A minibinder against a DUF1905 domain-containing protein

The target is a DUF1905 domain-containing protein from Micrococcales, possibly a single domain of it, with the sequence: MDQTFEFTAVLWPWRARNQMWTFVTVPDDISDEVEALQSEKRRGFGAVKVRVTVGGTVWDTSMFPSKEHSAYILPIKAAVRKAEGMALDDAVAVSMKLIAV

The starting design is a minibinder of 94 residues: MSLLEKALRVILKSLFGNFEVEVSEGNDVKVKVDKDAKVEVYELKGPDPKWAVEVTTKDGKKHNYLIFVRDDAALILYEDEDDDLIFIDVPKDQ

A model of the two together, with the target as the first chain:
Amino acid sequence: MDQTFEFTAVLWPWRARNQMWTFVTVPDDISDEVEALQSEKRRGFGAVKVRVTVGGTVWDTSMFPSKEHSAYILPIKAAVRKAEGMALDDAVAVSMKLIAV
Amino acid sequence: MSLLEKALRVILKSLFGNFEVEVSEGNDVKVKVDKDAKVEVYELKGPDPKWAVEVTTKDGKKHNYLIFVRDDAALILYEDEDDDLIFIDVPKDQ
């Protein structure tokens, strides 16, 4: 599958006990399209490998389904946030590409 | 065994040569590791069944994990020593 998805989303924190994680929520229309593309290959939790571009930074990671958000959520690692000068509650322009398995 | 127990075993096997873990009905967790180490498991609220796991190894290092569970799989998420996010898929059939 050779699809690139582009969207803007807000960087939000998720705090779990002594841990803090930082995510963006993938918009509903993109999430639904990705889920439909993955349904025949789904054999586990449903994490999807993606290549993500934010600003000048490109990295490989996974996004995964969240019932709470009714969408995929995509964690943004600290190294990317530092490199791009991102802060919580910033709007983030994301380009992501599904990685073939 | 439950997906929570399977995920905990994946985590503990990576950190300890010997451990015991039992997850009972109601997801009560009992863990036995080296006496100088500590494992804490916290159930988190929300519609997604999830747990935070904090492991302190005997060298004093802390290791933090999230476990997400659904009907047919679990997902372990953690940040490695290089600040990279690591995802481990724990399917029910394995």
């Amino acid at each position: 599958m050779d699809q690139t998805f582009e969207f803007t989303a807000v960087l939000w924190p998720w705090r779990a006990r002594n841990q803090m994680w930082t995510f963006v929520t993938v918009p509903d229309d993109i999430s639904d399209e990705v889920e439909a593309l993955q349904s025949e290959k789904r054999r586990g939790f449903g994490a999807v490998k993606v290549r993500v571009t934010v600003g000048g930074t490109v990295w490989d990671t996974s996004m995964f389904p969240s019932k709470e958000h009714s969408a995929y959520i995509l964690p943004i690692k600290a190294a990317v946030r530092k490199a791009e000068g991102m802060a919580l509650d910033d709007a983030v322009a994301v380009s992501m590409k599904l990685i073939a398995v | 065994m439950s997906l929570l127990e399977k995920a905990l075993r994946v985590i503990l096997k990576s950190l300890f040569g010997n451990f015991e873990v039992e997850v009972s009905e109601g997801n009560d967790v009992k863990v036995k590791v080296d006496k100088d180490a500590k494992v804490e498991v916290y159930e988190l609220k929300g519609p997604d069944p999830k747990w935070a796991v904090e492991v302190t190894t005997k060298d004093g290092k802390k290791h933090n994990y999230l476990i997400f569970v659904r009907d047919d799989a679990a997902l372990i998420l953690y940040e490695d020593e290089d600040d990279d996010l690591i995802f481990i898929d724990v399917p029910k059939d394995q």

The site is built largely from strands and loops. The target offers aromatic and nonpolar surface at W14, W21, F23, F45, F64 and P75, hydrogen-bonding side chains at Q19, W59, T61 and S66, and charges at R17, K67, E68 and K77. The binder meets it with strands 3 to 7 and the loop between strands 3 and 4.

Every structure and every change in binding described here comes from computation, not measurement. Each step mutates the current lead, meaning the best design so far, and is judged against it.

Step 1. Relative to the starting design, Y65E is predicted to leave the association with the target essentially unaltered. The tyrosine, on binder strand 5, only grazes target Q19, while the glutamate forms a backbone hydrogen bond to that residue. Such a bond does not require a particular side chain, which may be why the exchange matters so little. The mutation is not kept.

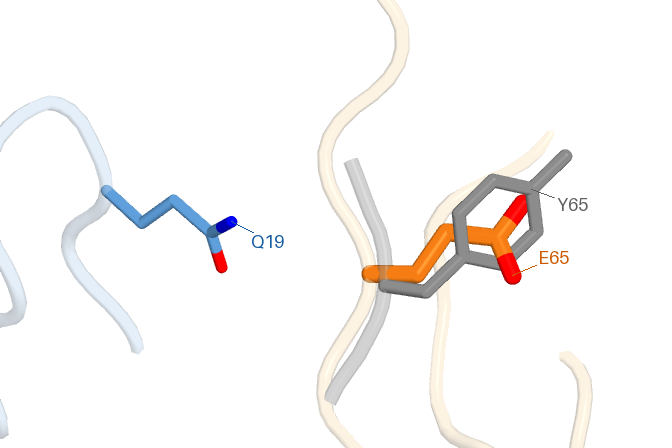
Y65E beside target Q19, with the old side chain in gray, the new one in orange and the target in blue. Here and below, any dashes link polar atoms that lie close in one sampled model; a bond that most other predictions lack is treated as absent in the text.

Step 2. L75M and D89Y, applied together, yield a binder predicted to be equivalent to the current lead. On strand 6, methionine rests against target F45 and F64 just as leucine does. On strand 7, tyrosine gives up the aspartate's hydrogen bond to the backbone of target F45 and lies across G44, F45 and A47, while binder A73 loses touch with F45. New packing may roughly offset these losses, and neither mutation is retained.

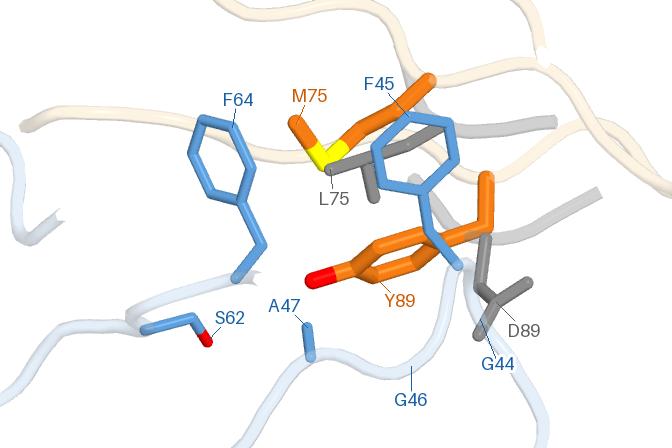
D89Y and L75M with target G44, F45, A47 and F64.

Step 3. The L44E variant's engagement with the target is predicted to intensify. Leucine on strand 3 touches target A16, whereas glutamate lies against target W14 and hydrogen-bonds to it. Tryptophan suits this pairing, since its ring offers surface for the glutamate's methylene groups and its NH can donate to the carboxylate. Nearby, binder A52 gains contact with W14 as binder F68 loses it, and binder P47 reaches target K67. The new hydrogen bond is a plausible source of the gain, and the variant becomes the current lead.

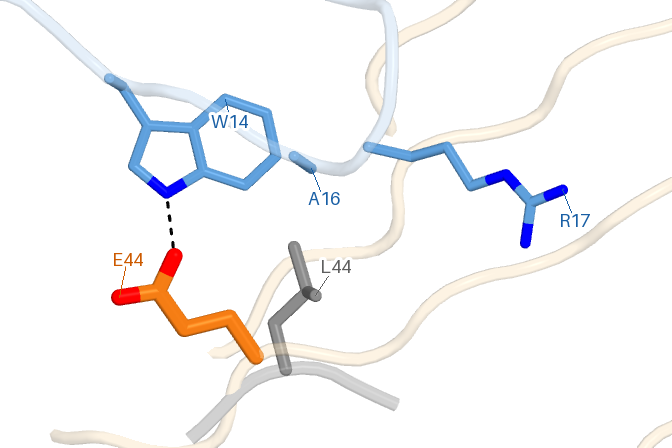
L44E with target W14, A16 and R17.

Step 4. Relative to the current lead, L77Y with L85Q strengthens the modelled association. Tyrosine on strand 6 keeps the leucine's contacts with target W21 and P75. On strand 7, where leucine simply leans on target P75 and K77, glutamine stays against K77 and hydrogen-bonds to W59, T61 and the backbone of P75. An amide both donates and accepts, so it can satisfy polar groups that leucine only covers. Binder N64 also gains target W21, and binder E79 engages target K77 and the backbone of A78, although the salt bridge from binder D84 to K77 is lost. This step alone cannot divide the credit, and both mutations are carried forward.

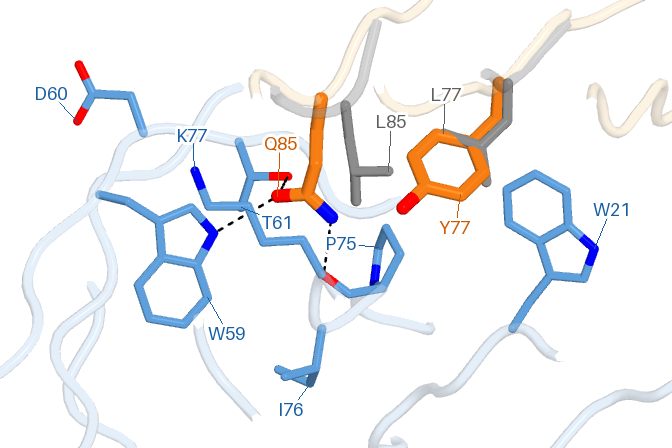
L85Q and L77Y with target W21, W59, T61, P75 and K77.

Step 5. D48Y and V53Y, applied to this binder, yield a looser predicted complex. The loop residue D48 hydrogen-bonds to target S66 and to the backbone of K67 and E68, while tyrosine merely rests on K67 and E68. On strand 4, position 53 loses its backbone hydrogen bond to target Q19 and finds no lasting replacement. A salt bridge forms between binder K50 and target E68, but another, from binder E40 to target R17, disappears. Lost hydrogen bonds at either mutated site could be responsible, and the pair is discarded.

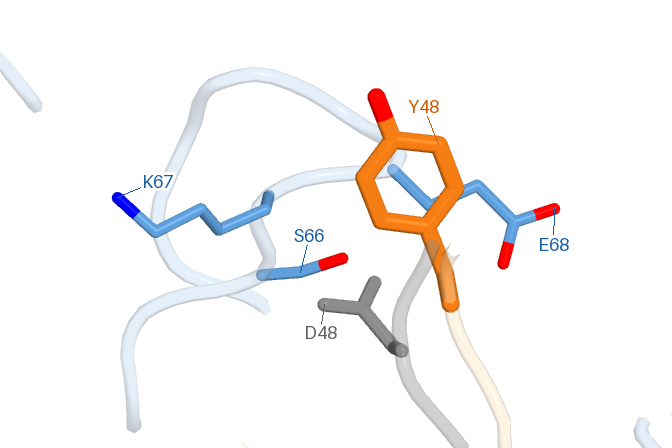
D48Y with target S66, K67 and E68.

Step 6. With Y42D and L66V, the computed engagement intensifies. Aspartate on strand 3 preserves the tyrosine's contact with target R17 and adds a salt bridge, and the neighboring binder E40 now lies against the same arginine. Valine on strand 5 still reaches target W14 and W21 despite being shorter than leucine. The design gives up hydrogen bonds from binder V53 and N64 to target Q19, as well as the contact of binder A52 with W14. Charge complementarity is an attractive explanation, although neither mutation is tested alone. Both enter the current lead.

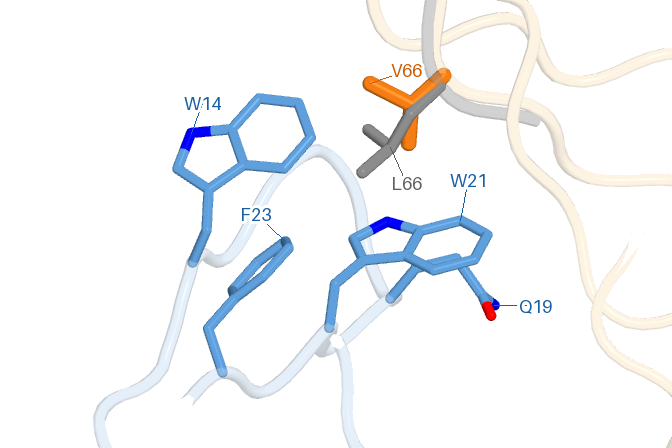
L66V with target W14, Q19, W21 and F23.

Step 7. Relative to the current lead, N64S with Y77L weakens the predicted association. Asparagine on strand 5 spans target Q19 and W21, but the shorter serine reaches only Q19. Leucine at position 77 touches target W21 and P75, as tyrosine does, though with a smaller side chain. Thinner coverage of W21 may be the cost, and the return of bonds from binder V53 to target Q19 and from binder D84 to target K77 does not make up for it. Neither mutation is kept.

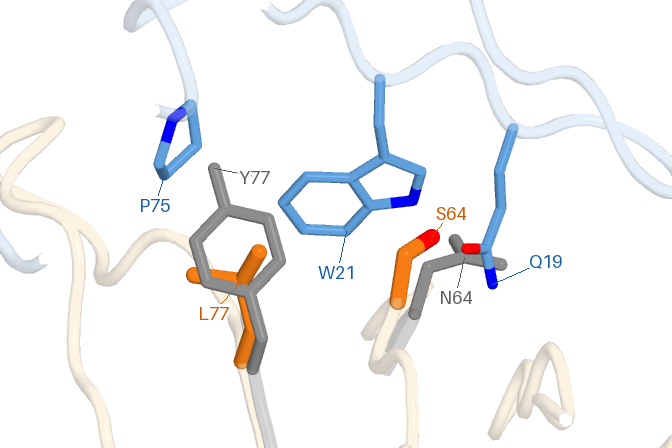
Y77L and N64S with target Q19, W21 and P75.

Step 8. E40V yields a binder expected to match the current lead. Valine on strand 3 remains against target R17 but cannot form the glutamate's salt bridge. Binder D42 already supplies a countercharge for that arginine, which may make the acid at position 40 dispensable. The lead retains E40.

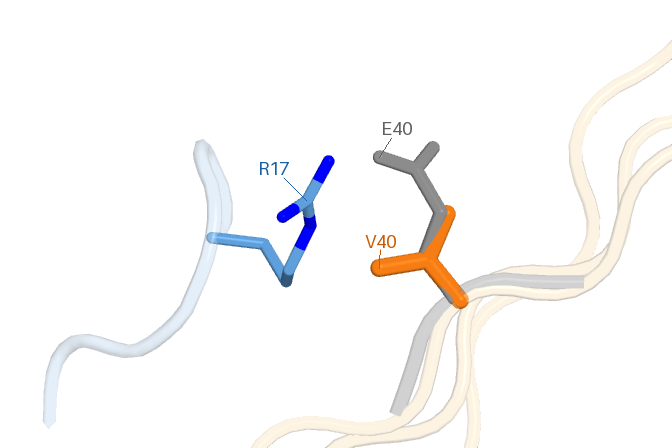
E40V beside target R17.

Step 9. With V69L and Q85W, predicted engagement fades sharply. Position 69, on strand 5, is only in glancing contact with target F45 as either valine or leucine. At position 85, tryptophan lies against target W21 and K77 but forfeits the glutamine's hydrogen bonds to W59, T61 and the P75 backbone. The contacts point to Q85W as the likelier cause, and both mutations are dropped.

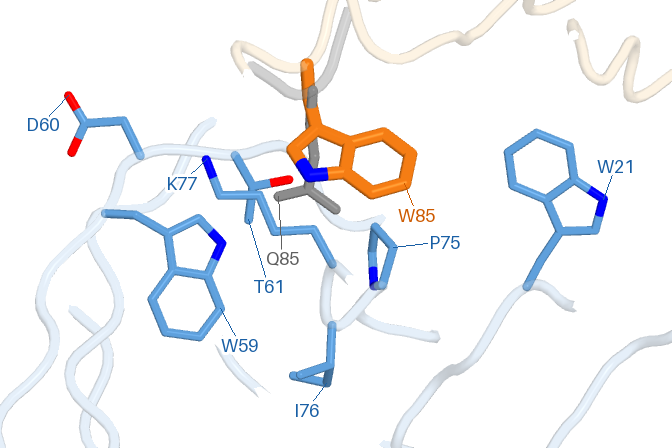
Q85W with target W21, W59, T61, P75 and K77.

Step 10. Relative to the current lead, D48P with L75S greatly weakens the computed association. Proline touches target S66 but makes none of the aspartate's hydrogen bonds to the S66 to E68 segment. Serine at position 75 keeps target F64 and loses F45, leaving a small polar group where leucine bridges the two rings. Binder F68 also loses F45, and binder A73 and D89 lose their packing against target G44, with only a new contact from binder P91 to F45 in return. Both a polar anchor and a hydrophobic patch appear to suffer, and the lead is unchanged.

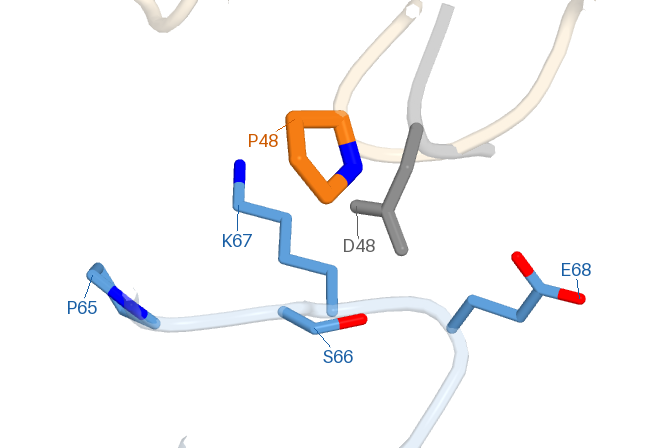
D48P with target P65, S66, K67 and E68.

Step 11. D48N and R70E together yield a binder predicted to hold the target more loosely. Asparagine is nearly the shape of aspartate, yet it keeps only the hydrogen bond to the backbone of target K67, losing those to S66 and E68. This suggests that the segment prefers a carboxylate, which accepts through both oxygens. On strand 5, glutamate still touches target F45 but lacks the arginine's hydrogen bond to its backbone. A new salt bridge from binder D71 to target K67 does not rescue the pair, which is set aside.

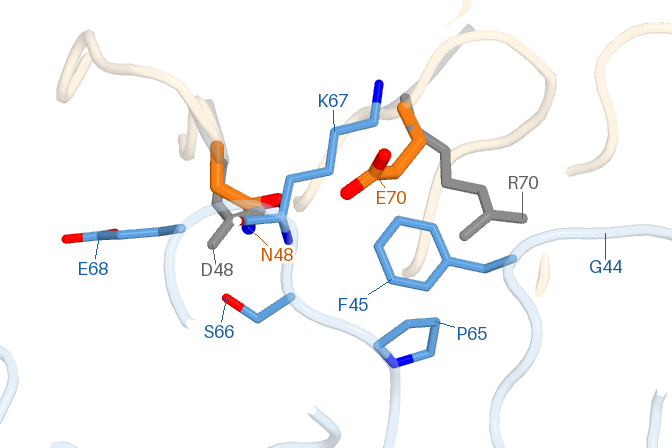
D48N and R70E with target F45, S66, K67 and E68.

Step 12. The Q85W variant's modelled engagement falls steeply, this time with no accompanying mutation. Tryptophan retains contact with target K77, but the hydrogen bonds to W59, T61 and the P75 backbone again vanish. Q85W is therefore enough to account for a loss like that of step 9. A bulky ring apparently cannot substitute for a well-placed amide, and Q85 stays.

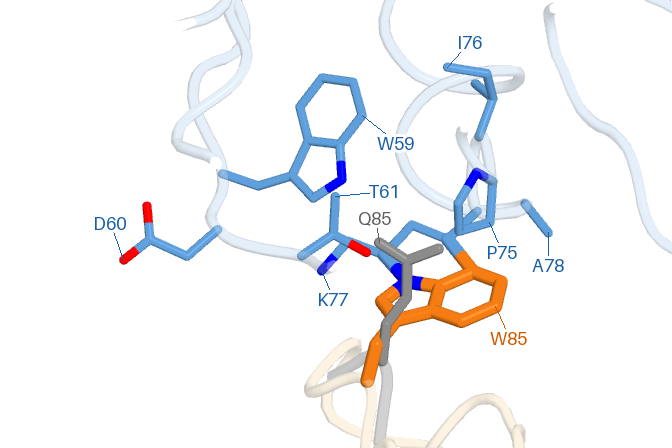
Q85W with target W59, T61, P75, K77 and A78.

Step 13. Relative to the current lead, F68N with F87Q is predicted to weaken the association severely. In the lead, F68 on strand 5 meets target F45 and F64, while F87 on strand 7 covers target T61, S62, F64 and P75. The variant cannot be placed reliably on the target, so its new contacts are unknown. Replacing both rings with polar amides probably dismantles the hydrophobic center around F64, though their separate shares remain unresolved. Both phenylalanines are retained.

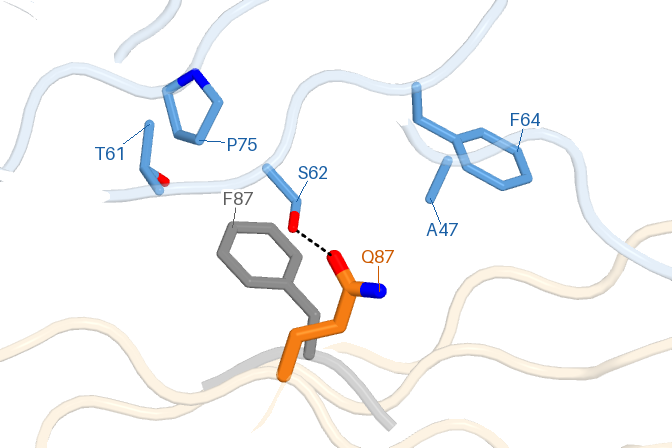
F87Q with target A47, T61, S62, F64 and P75.

Step 14. R70Y, applied alone, yields a looser binder in the prediction. Arginine lies along target F45 and hydrogen-bonds to its backbone. Tyrosine abandons both interactions and bonds to the backbone of target P65 instead. Since R70E in step 11 also loses the bond to F45, a long, flexible donor seems the better fit here. The lead keeps R70.

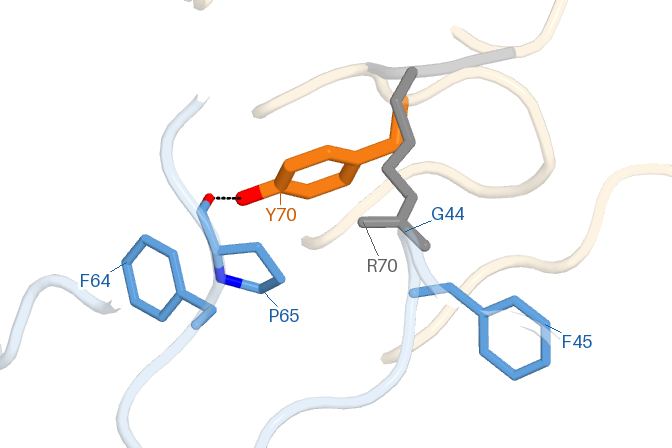
R70Y with target G44, F45, F64 and P65.

Step 15. The F68W variant's engagement is expected to remain steady. Tryptophan preserves the phenylalanine's contacts with target F45 and F64 and extends to F23. The position seems to have room for a larger aromatic ring, but the added contact brings no clear benefit, and the mutation is not adopted.

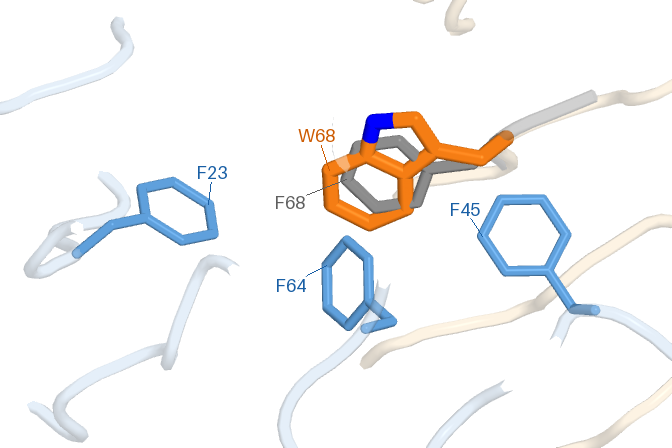
F68W with target F23, F45 and F64.

Step 16. Relative to the current lead, Y77I with D83L weakens the modelled association. Isoleucine holds target W21 but, unlike tyrosine, misses P75. On strand 7, leucine keeps the backbone hydrogen bond to target K77 and loses the aspartate's contact with A79. The disturbance spreads: binder Q85 loses its bond to the P75 backbone, and binder N64 and E79 part from W21 and K77, respectively. These losses seem to outweigh new polar contacts with target N18, Q19 and K77, and neither mutation is kept.

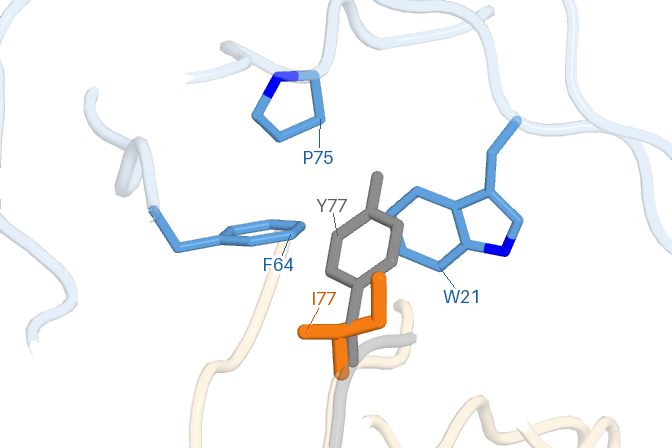
Y77I with target W21, F64 and P75.

Step 17. With V66L and Q85L, both returns to starting residues, computed engagement fades markedly. Leucine at position 66 touches target W14 and W21 as valine does. Leucine at position 85 sits against target P75 and K77 without the glutamine's hydrogen bonds. Gains elsewhere, including binder Y77 against target F23 and the salt bridge from binder D84 to K77, do not compensate. Together with steps 4 and 12, this implicates the missing amide, although V66L may contribute. The lead stands.

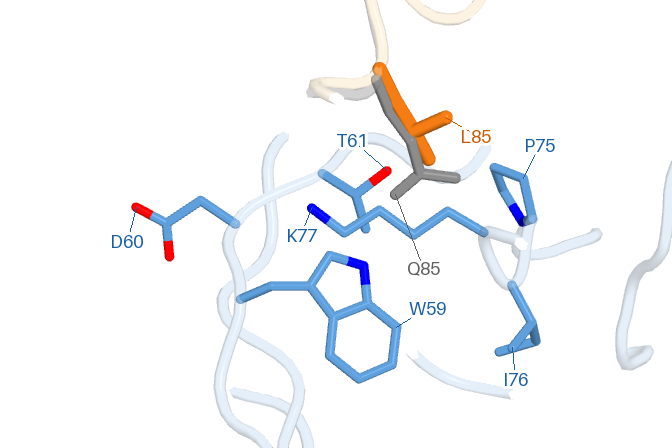
Q85L with target W59, T61, P75 and K77.

Step 18. N64W yields a binder predicted to be on a par with the current lead. Tryptophan spans target Q19 and W21, the same residues that asparagine reaches. Considered alongside the serine of step 7, it suggests that reaching W21 may help while further bulk adds little. The mutation is not carried forward.

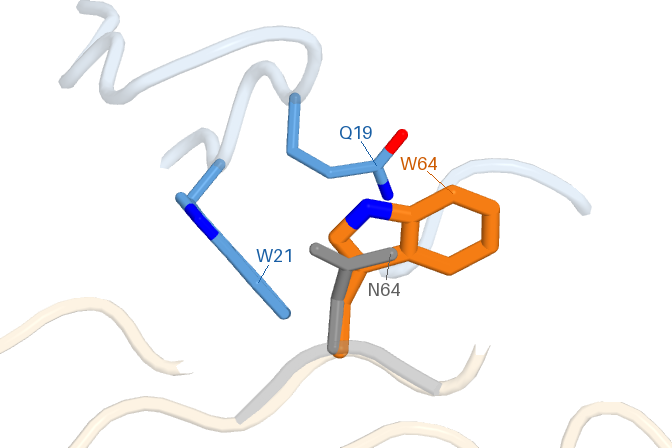
N64W with target Q19 and W21.

The best design overall is the one formed at step 6, carrying Y42D, L44E, L66V, L77Y and L85Q. It is predicted to bind far better than the starting design, and its interface is modelled with confidence.

Its sequence is: MSLLEKALRVILKSLFGNFEVEVSEGNDVKVKVDKDAKVEVDEEKGPDPKWAVEVTTKDGKKHNYVIFVRDDAALIYYEDEDDDQIFIDVPKDQ

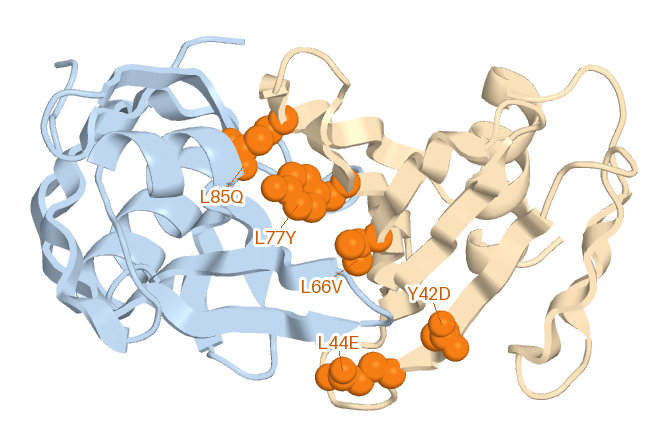
The final complex, with the target in pale blue, the binder in pale orange and the side chains that differ from the start as orange spheres.

The predictions favor a binder with a hydrophobic center flanked by closely matched polar groups. At the center, binder F68, L75 and F87 gather around target F64, with the first two also covering F45. Tryptophan at 68 and methionine at 75 appear tolerated, whereas the paired mutations that put polar residues into this cluster fare very poorly. Beside it, binder N64, V66 and Y77 cover target W21, and variants that shrink position 77, each with a second mutation, lose ground.

Around this center, the clearest predicted preference is for glutamine at binder position 85, bonding to target W59, T61 and the P75 backbone. The predictions also favor glutamate at 44 for target W14 and arginine at 70 for the target F45 backbone. On the evidence of paired mutations, they favor aspartate at 48 for target S66 to E68 and aspartate at 42 for target R17, with the acid at 40 then optional. The main things to avoid are stripping nonpolar side chains from the center and trading the hydrogen bonds at 48, 70 or 85 for bulk.